The starting design is a 94-residue helical minibinder that lays its first and third helices along capsid protein p24 of Orgyia pseudotsugata multicapsid polyhedrosis virus. Every structure and binding effect here is a computed estimate, presumably sensible but never measured.

Target sequence: MANADSLDARAFSYAPDASFEVIIITNAPNDHDGYLELNAAARLLAPFQKNISALWTSAAPSHKLVRNNKNYLHVFGLFKYLQNYNFNAKPHPPEYYTVKSVICDLIAGAQGKTFDPLCEIKTQLCAIQESLNEAIVTLNSHATAEPAPGAPCDARELVETLHSEYSQKLTFATDTILDNVKSIKDLVCLNK

Starting binder sequence: SEEYERYKRQNPELAKILKLLIRLGQYVQRAKRAARRGDDRAIIRNLNQGVIIAQEAARRLAKIDEPAIRDVHRTVMEIIDAMIEVIEMAEAQQ

A model of the two together, with the target as the first chain:
Amino acid sequence: MANADSLDARAFSYAPDASFEVIIITNAPNDHDGYLELNAAARLLAPFQKNISALWTSAAPSHKLVRNNKNYLHVFGLFKYLQNYNFNAKPHPPEYYTVKSVICDLIAGAQGKTFDPLCEIKTQLCAIQESLNEAIVTLNSHATAEPAPGAPCDARELVETLHSEYSQKLTFATDTILDNVKSIKDLVCLNK
Amino acid sequence: SEEYERYKRQNPELAKILKLLIRLGQYVQRAKRAARRGDDRAIIRNLNQGVIIAQEAARRLAKIDEPAIRDVHRTVMEIIDAMIEVIEMAEAQQ
């Protein structure tokens, strides 16, 4: 039973030099937890981030997996490095599209599957909805339970943070949809 | 505060936009599967529905006067243009 974990590791390959070691844990049909090996995560994120050596130490405990003396990061632990990227920048570097593909495949639990290629969008939109709900609860508590000193500035900062998060997630979602439409264009060209 | 009242008014609109983008993604997914099997009629049918959904999302996004949302609106307009181009390519192959 215990050694089956070493057989669970596999590689997701996107190009000759873009191969990433992953572990996929399937909890139920359509309920997967995808983990990326730490050095692979560092290689994937290197074009976007300033302090790759802190990936493991800054990760939430719920995003960490240790197996066979290797460290793995849950796909949700990668999102904060995409949230720091300017999603409104255009054009995006090619590595950005590699990251989006890896994230989609980790969420789906398989590379190159075709039955849920937009699950990344669903996940991001659900995350926005959760953030909206939390903000409403926080603002209502601020109006009734408090304020601590500086409360008006805290409420403004919360609203500004939520607007930034919405913009970033909406940008990511719409860029992903656009990429998929361009893929359809390519398929139409190749098929006929 | 005034920012809180503005946020409360925008929250239902953002929720509608998010749902429209999910539906758009579903039509794009269906069109992508149709493209893989060479079914031009299904590509056209699903992307025509996608254009309708994306136009509604663009209309709602235009109501939100924020710089970053204007960039999202522009991307949705690019999606519409791209879907129309694919529809025209698929129609030319029939």

On binder helix 1, Y7, N11, L18 and I22 face the target's L125 to L139 stretch, while L14, L21, L24 and V28 follow a long target helix from Y166 to V181. Binder helix 3 runs along that same helix, setting V72, I79, M83 and M89 against the surface from L170 to V188. Binder E85 forms a salt bridge with target K185. Each mutant is built on and compared with the baseline, the best design so far.

N11V/I22P is predicted to improve binding and becomes the baseline. Binder position 11 trades a polar amide against target L132 for a hydrophobic group against I136. P22 keeps the old contact with target L125 and adds K122. Valine may suit the nonpolar surface, and proline may bend helix 1, but their effects cannot be separated.

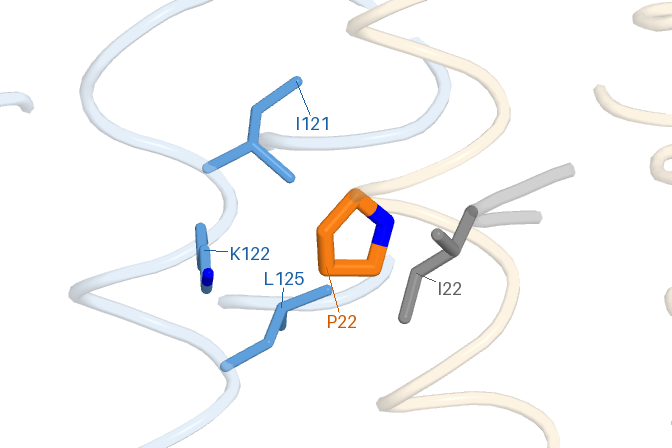
I22P beside target I121, K122 and L125, with the old side chain gray, the new one orange and target residues blue. Each close-up shows one of several predicted models, with close polar atoms joined by dashes; the text counts only contacts that most of the models share.

Y4L/L18Y/T75H is a poorer predicted binder and is dropped. Binder L4 keeps target L139 but loses H142 and A155, while Y18 extends its reach to L132, Y166 and L170. H75 gives up threonine's packing with target T174 and L178 for a hydrogen bond to D175, perhaps a poor exchange.

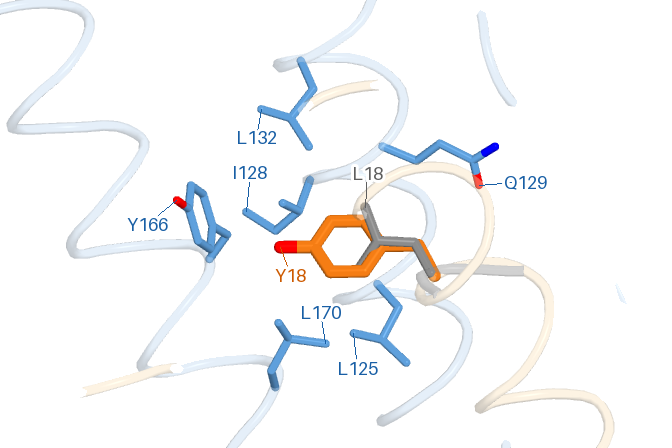
L18Y among target L125, I128, Y166 and L170, with the old binder laid onto the new pose.

V28F/M89Y is predicted to be severely damaging, so the baseline stands. Binder V28 ordinarily sits against target N180 and V181, and M89 against K185, V188 and C189. The mutant cannot be placed reliably on the target, leaving crowding by either aromatic ring only a guess.

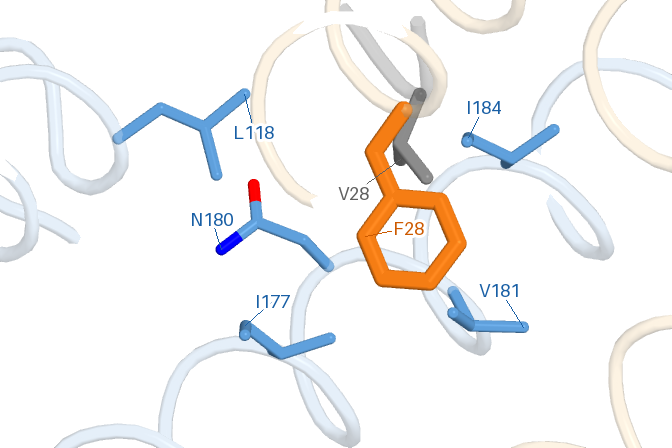
V28F near target I177, N180, V181 and I184.

A15N/A82V is predicted to be tolerated, without gain, and is not kept. Where binder A15 only grazes target Q129, N15 makes hydrogen bonds with Q129 and N133. V82 adds target K182 to the existing V181 contact, while binder E66 loses target H163.

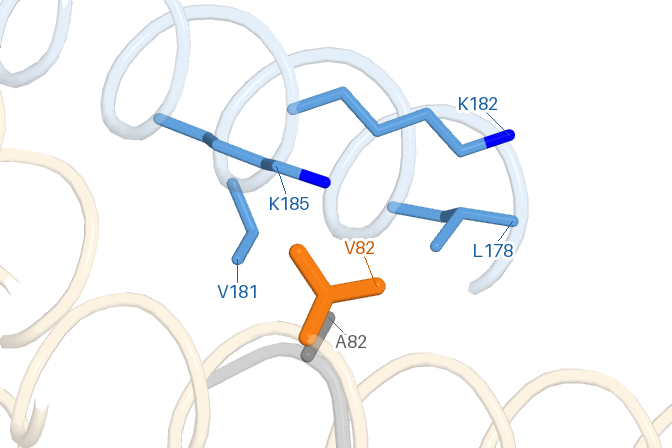
A82V beside target L178, V181, K182 and K185.

With A15S/K19N/I69F, predicted binding is about the same and the baseline stays. Binder S15 hydrogen-bonds to target Q129, which position 19 hardly reaches in either form. F69 covers target H163, Y166, S167 and L170, far more than isoleucine does, yet the added coverage brings no net benefit.

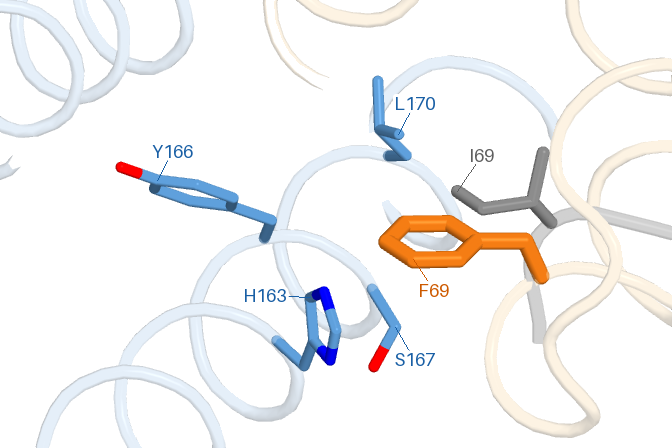
I69F beside target H163, Y166, S167 and L170.

Y7K/V86I is predicted to be advantageous, and both edits carry forward. Binder position 7 switches from target V159 to H163, as binder Y4 settles against R156 and V159 and binder Q10 hydrogen-bonds to H163. With its extra carbon, I86 reaches target V181 and I184 as well as K185. The gain could come from reseating helix 1, from fuller packing on helix 3, or both.

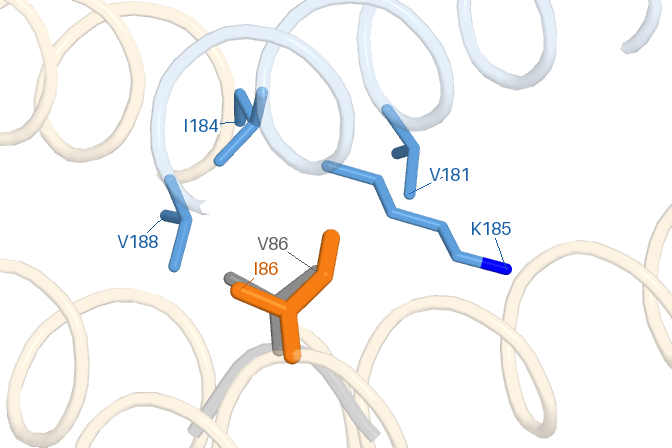
V86I among target V181, I184, K185 and V188.

E85Q/I86F is predicted to impair binding and is set aside. Neutral Q85 loses the salt bridge to target K185 and has no lasting contact left. F86 gains target V188 but lets go of V181. Losing the charge pair is a plausible cost, though the ring may also fit less well.

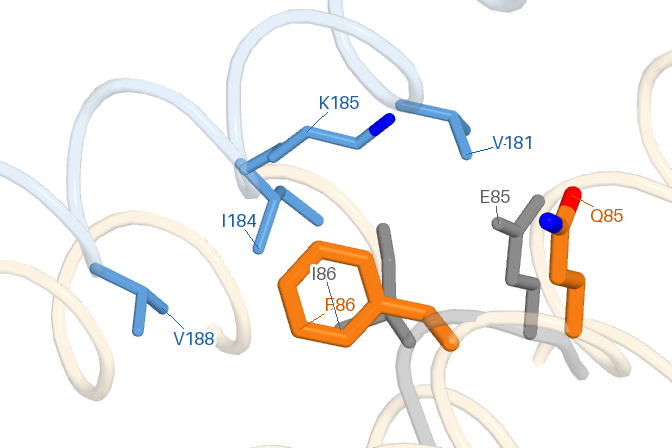
E85Q and I86F near target V181, I184, K185 and V188.

L14M/A68V/A82L is a slightly better predicted binder and takes over as baseline. Flexible M14 retains target H163, Y166 and L170 and adds S167, while V68 just brushes S167 and T171. L82 rests against target V181 and K182, where alanine scarcely reaches V181. Filling small gaps may account for the modest gain.

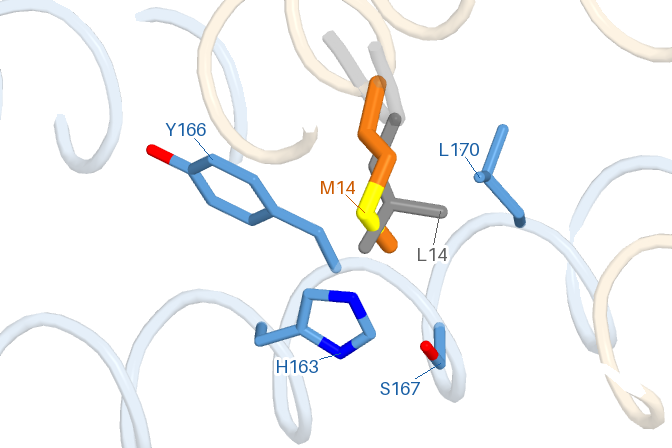
L14M beside target H163, Y166, S167 and L170.

K8Y/V28Q leaves predicted binding essentially unchanged and is not adopted. Binder Y8 adds target I136 to V159. Q28 keeps target V181 and exchanges N180 for I184, and binder K32 loses its hydrogen bond to N180. Position 28 apparently has room for a longer, flexible side chain.

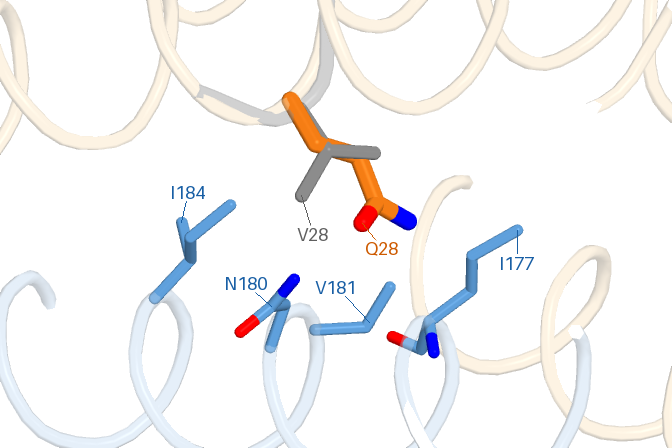
V28Q near target N180, V181 and I184, with the old binder laid onto the new pose.

V28L/R33Y/I79S is predicted to be tolerated, and the baseline holds. Binder L28 trades target N180 for the nonpolar I177 and I184, while position 33 stays off the interface. Small, polar S79 largely surrenders isoleucine's packing with target T174, I177 and L178, so a gain and a loss may be cancelling.

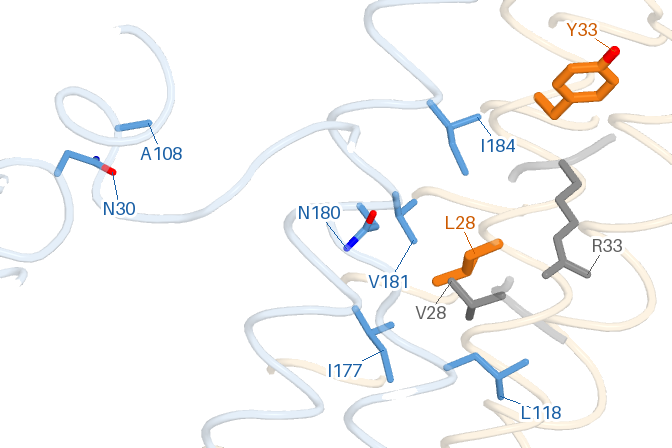
V28L and R33Y with target L118, I177, V181 and I184.

For Y4L/M14L the prediction is neutral, and neither edit is kept. Binder L4 meets target R156 and V159 just as tyrosine does. L14 retains target H163 and Y166 but loses S167 and L170, suggesting that methionine's extra reach matters little.

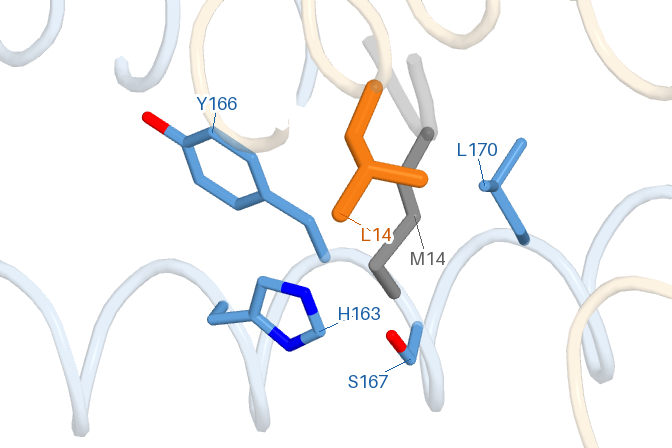
M14L beside target H163, Y166, S167 and L170.

S1W/K19L/L82I is predicted to be damaging and is discarded. Binder W1 newly meets target R156, L19 meets Q129, and I82 adds K185 to V181 and K182. Elsewhere, binder I86 loses target V181 and binder R36 loses L187. These mixed changes do not identify a cause.

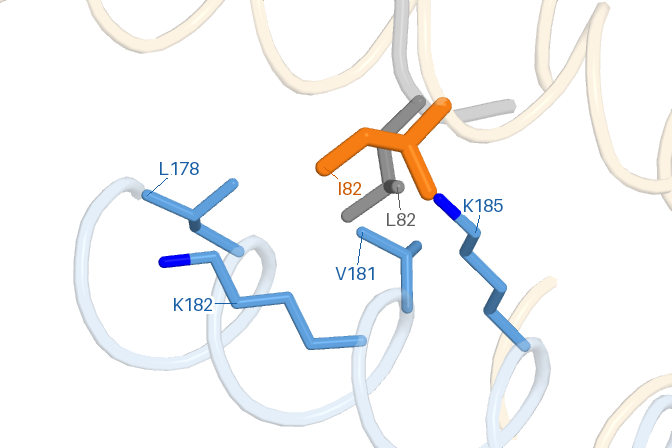
L82I among target L178, V181, K182 and K185.

L18W/V72H/E78Y is a far poorer predicted binder and goes no further. Binder W18 adds target L125, A173 and a hydrogen bond to the Y166 backbone. H72 hydrogen-bonds to target S167 and T171 but loses valine's contact with T174, while position 78 stays against L178. Despite the new bonds, bulky rings at 18 or 72 may strain the fit around target L170.

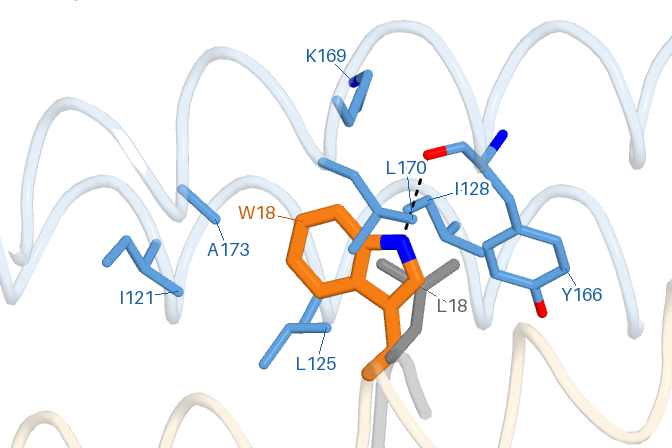
L18W among target L125, I128, Y166, K169, L170 and A173.

K7N/Q10Y makes no appreciable difference to predicted binding, so the baseline remains. Binder N7 forfeits lysine's salt bridge with target E160, and Y10 loses glutamine's hydrogen bond to H163. Binder N7 and E66 now hydrogen-bond to that histidine, which may compensate.

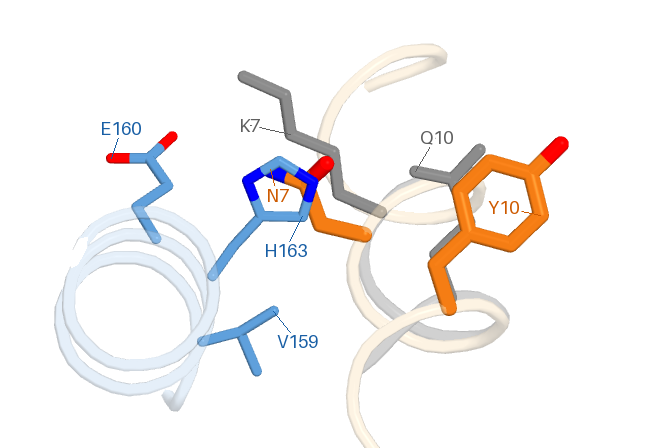
K7N and Q10Y near target V159, E160 and H163.

Q29I/A35L/E78Y is predicted to be tolerated but is not retained. Binder I29 extends from target L118 to I121 and K122, L35 gains I184 and V188 while losing a backbone hydrogen bond to N191, and Y78 adds K182. Tolerance of E78Y here points toward L18W or V72H as the source of the earlier large loss.

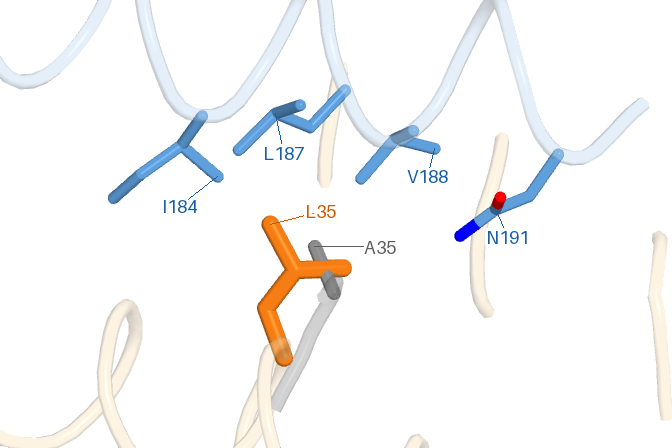
A35L beside target I184, L187, V188 and N191.

Q29L/K32Q comes out level with the baseline in predicted binding and does not replace it. Binder position 29 touches target L118 either way. Q32 keeps target I184, adds L118 and hydrogen-bonds to S183 instead of N180, so a positive charge seems unnecessary there.

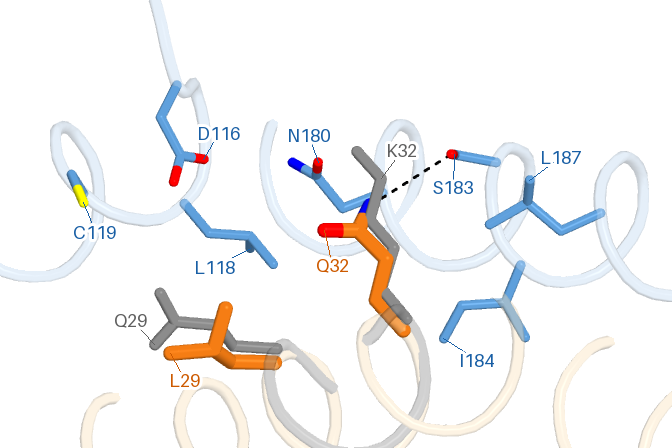
Q29L and K32Q near target L118, N180, S183 and I184.

L18Y/Q93S is an equally good predicted binder, and the baseline is unchanged. Binder Y18 keeps target Y166, K169 and L170 while swapping I128 for E130. S93 hydrogen-bonds to target K192, which glutamine only skims. Tyrosine at 18 can evidently be accommodated in this setting.

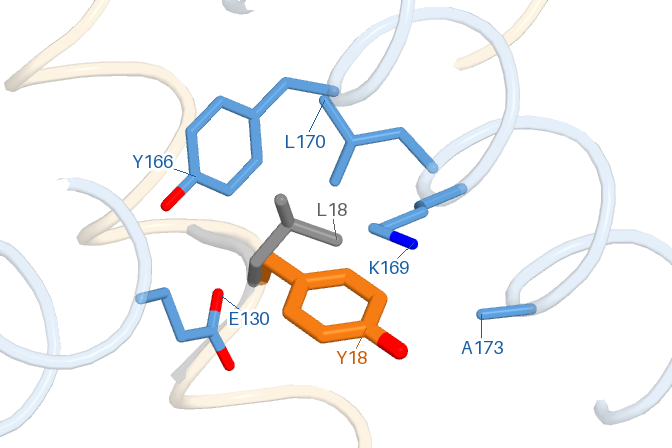
L18Y near target E130, Y166, K169 and L170, with the old binder laid onto the new pose.

M14L/I86V is predicted to be neutral and is not carried forward. Both edits restore starting residues: L14 gives up target S167 and L170, and V86 gives up V181 and I184. New contacts, including a salt bridge from binder R33 to target D116, may offset this, or Y7K may have mattered more than V86I in their joint gain.

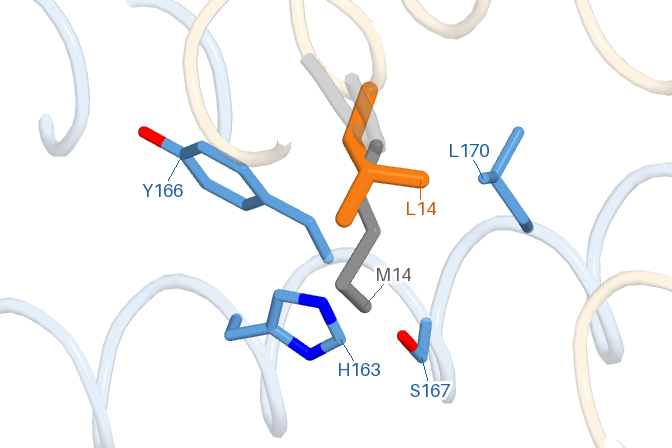
M14L with target H163, Y166, S167 and L170.

V11I/M14Y is predicted to impair binding slightly and is dropped. Binder I11 adds target I121 and V159 to L162, H163 and Y166. Y14 hydrogen-bonds to target H163 but loses S167, and binder E66 parts from H163. The larger side chains may mildly crowd this patch.

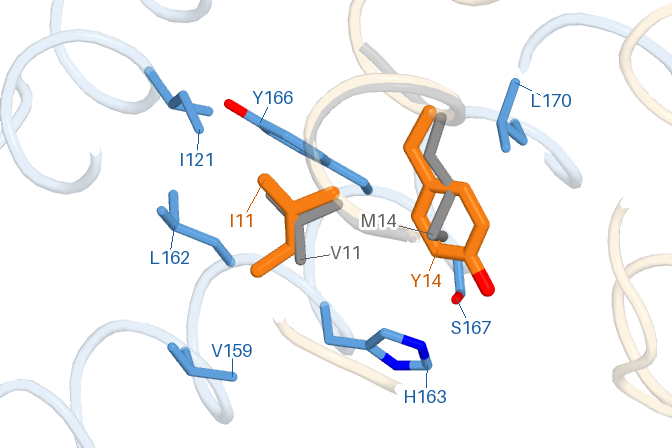
V11I and M14Y near target L162, H163, Y166 and L170, with the old binder laid onto the new pose.

The best design is the baseline reached with L14M/A68V/A82L, carrying Y7K/N11V/L14M/I22P/A68V/A82L/V86I in all. It is a far better predicted binder than the start, and its interface is modelled with confidence.

Final binder sequence: SEEYERKKRQVPEMAKILKLLPRLGQYVQRAKRAARRGDDRAIIRNLNQGVIIAQEAARRLAKIDEPVIRDVHRTVMEIIDLMIEIIEMAEAQQ

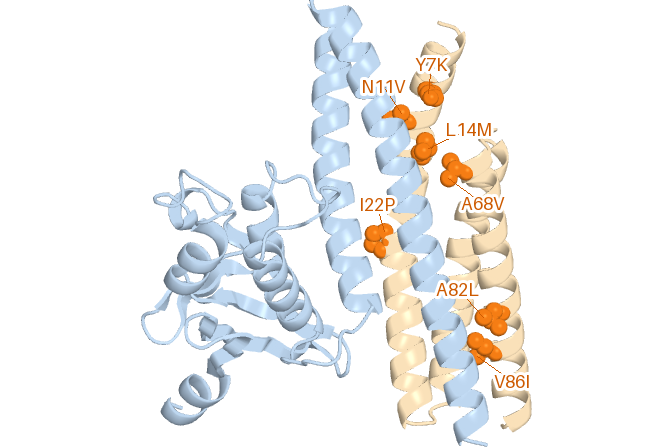
The whole final complex, with the target pale blue, the binder pale orange and side chains that differ from the start as orange spheres.

The predictions favor a pair of helices lining the target's long helix, from R156 to N191, with mostly medium-sized nonpolar side chains. On binder helix 1, V11, methionine or leucine at 14, and L18 cover target L162 to L170, and L21, L24 and V28 continue toward V181. Binder P22 meets target L125. On binder helix 3, V72, T75, V76 and I79 cover target L170 to L178, and L82, M83, isoleucine or valine at 86, and M89 span V181 to C189. At the edges, the predictions favor a polar residue at binder 7, near target E160 and H163, and keeping binder E85 opposite target K185. Binder positions 29, 32, 35, 78 and 93 accept substitutions without evident gain.

The main thing to avoid appears to be new rings along the closely packed strip. Mutants with V28F/M89Y or L18W/V72H fare much worse, those with T75H or E85Q/I86F plainly worse, and the one with V11I/M14Y slightly worse. None of these edits is tested alone, and tyrosine at 18 is tolerated in one setting, so the warnings apply most firmly to the combinations. Extra contacts or hydrogen bonds do not by themselves make a better predicted binder.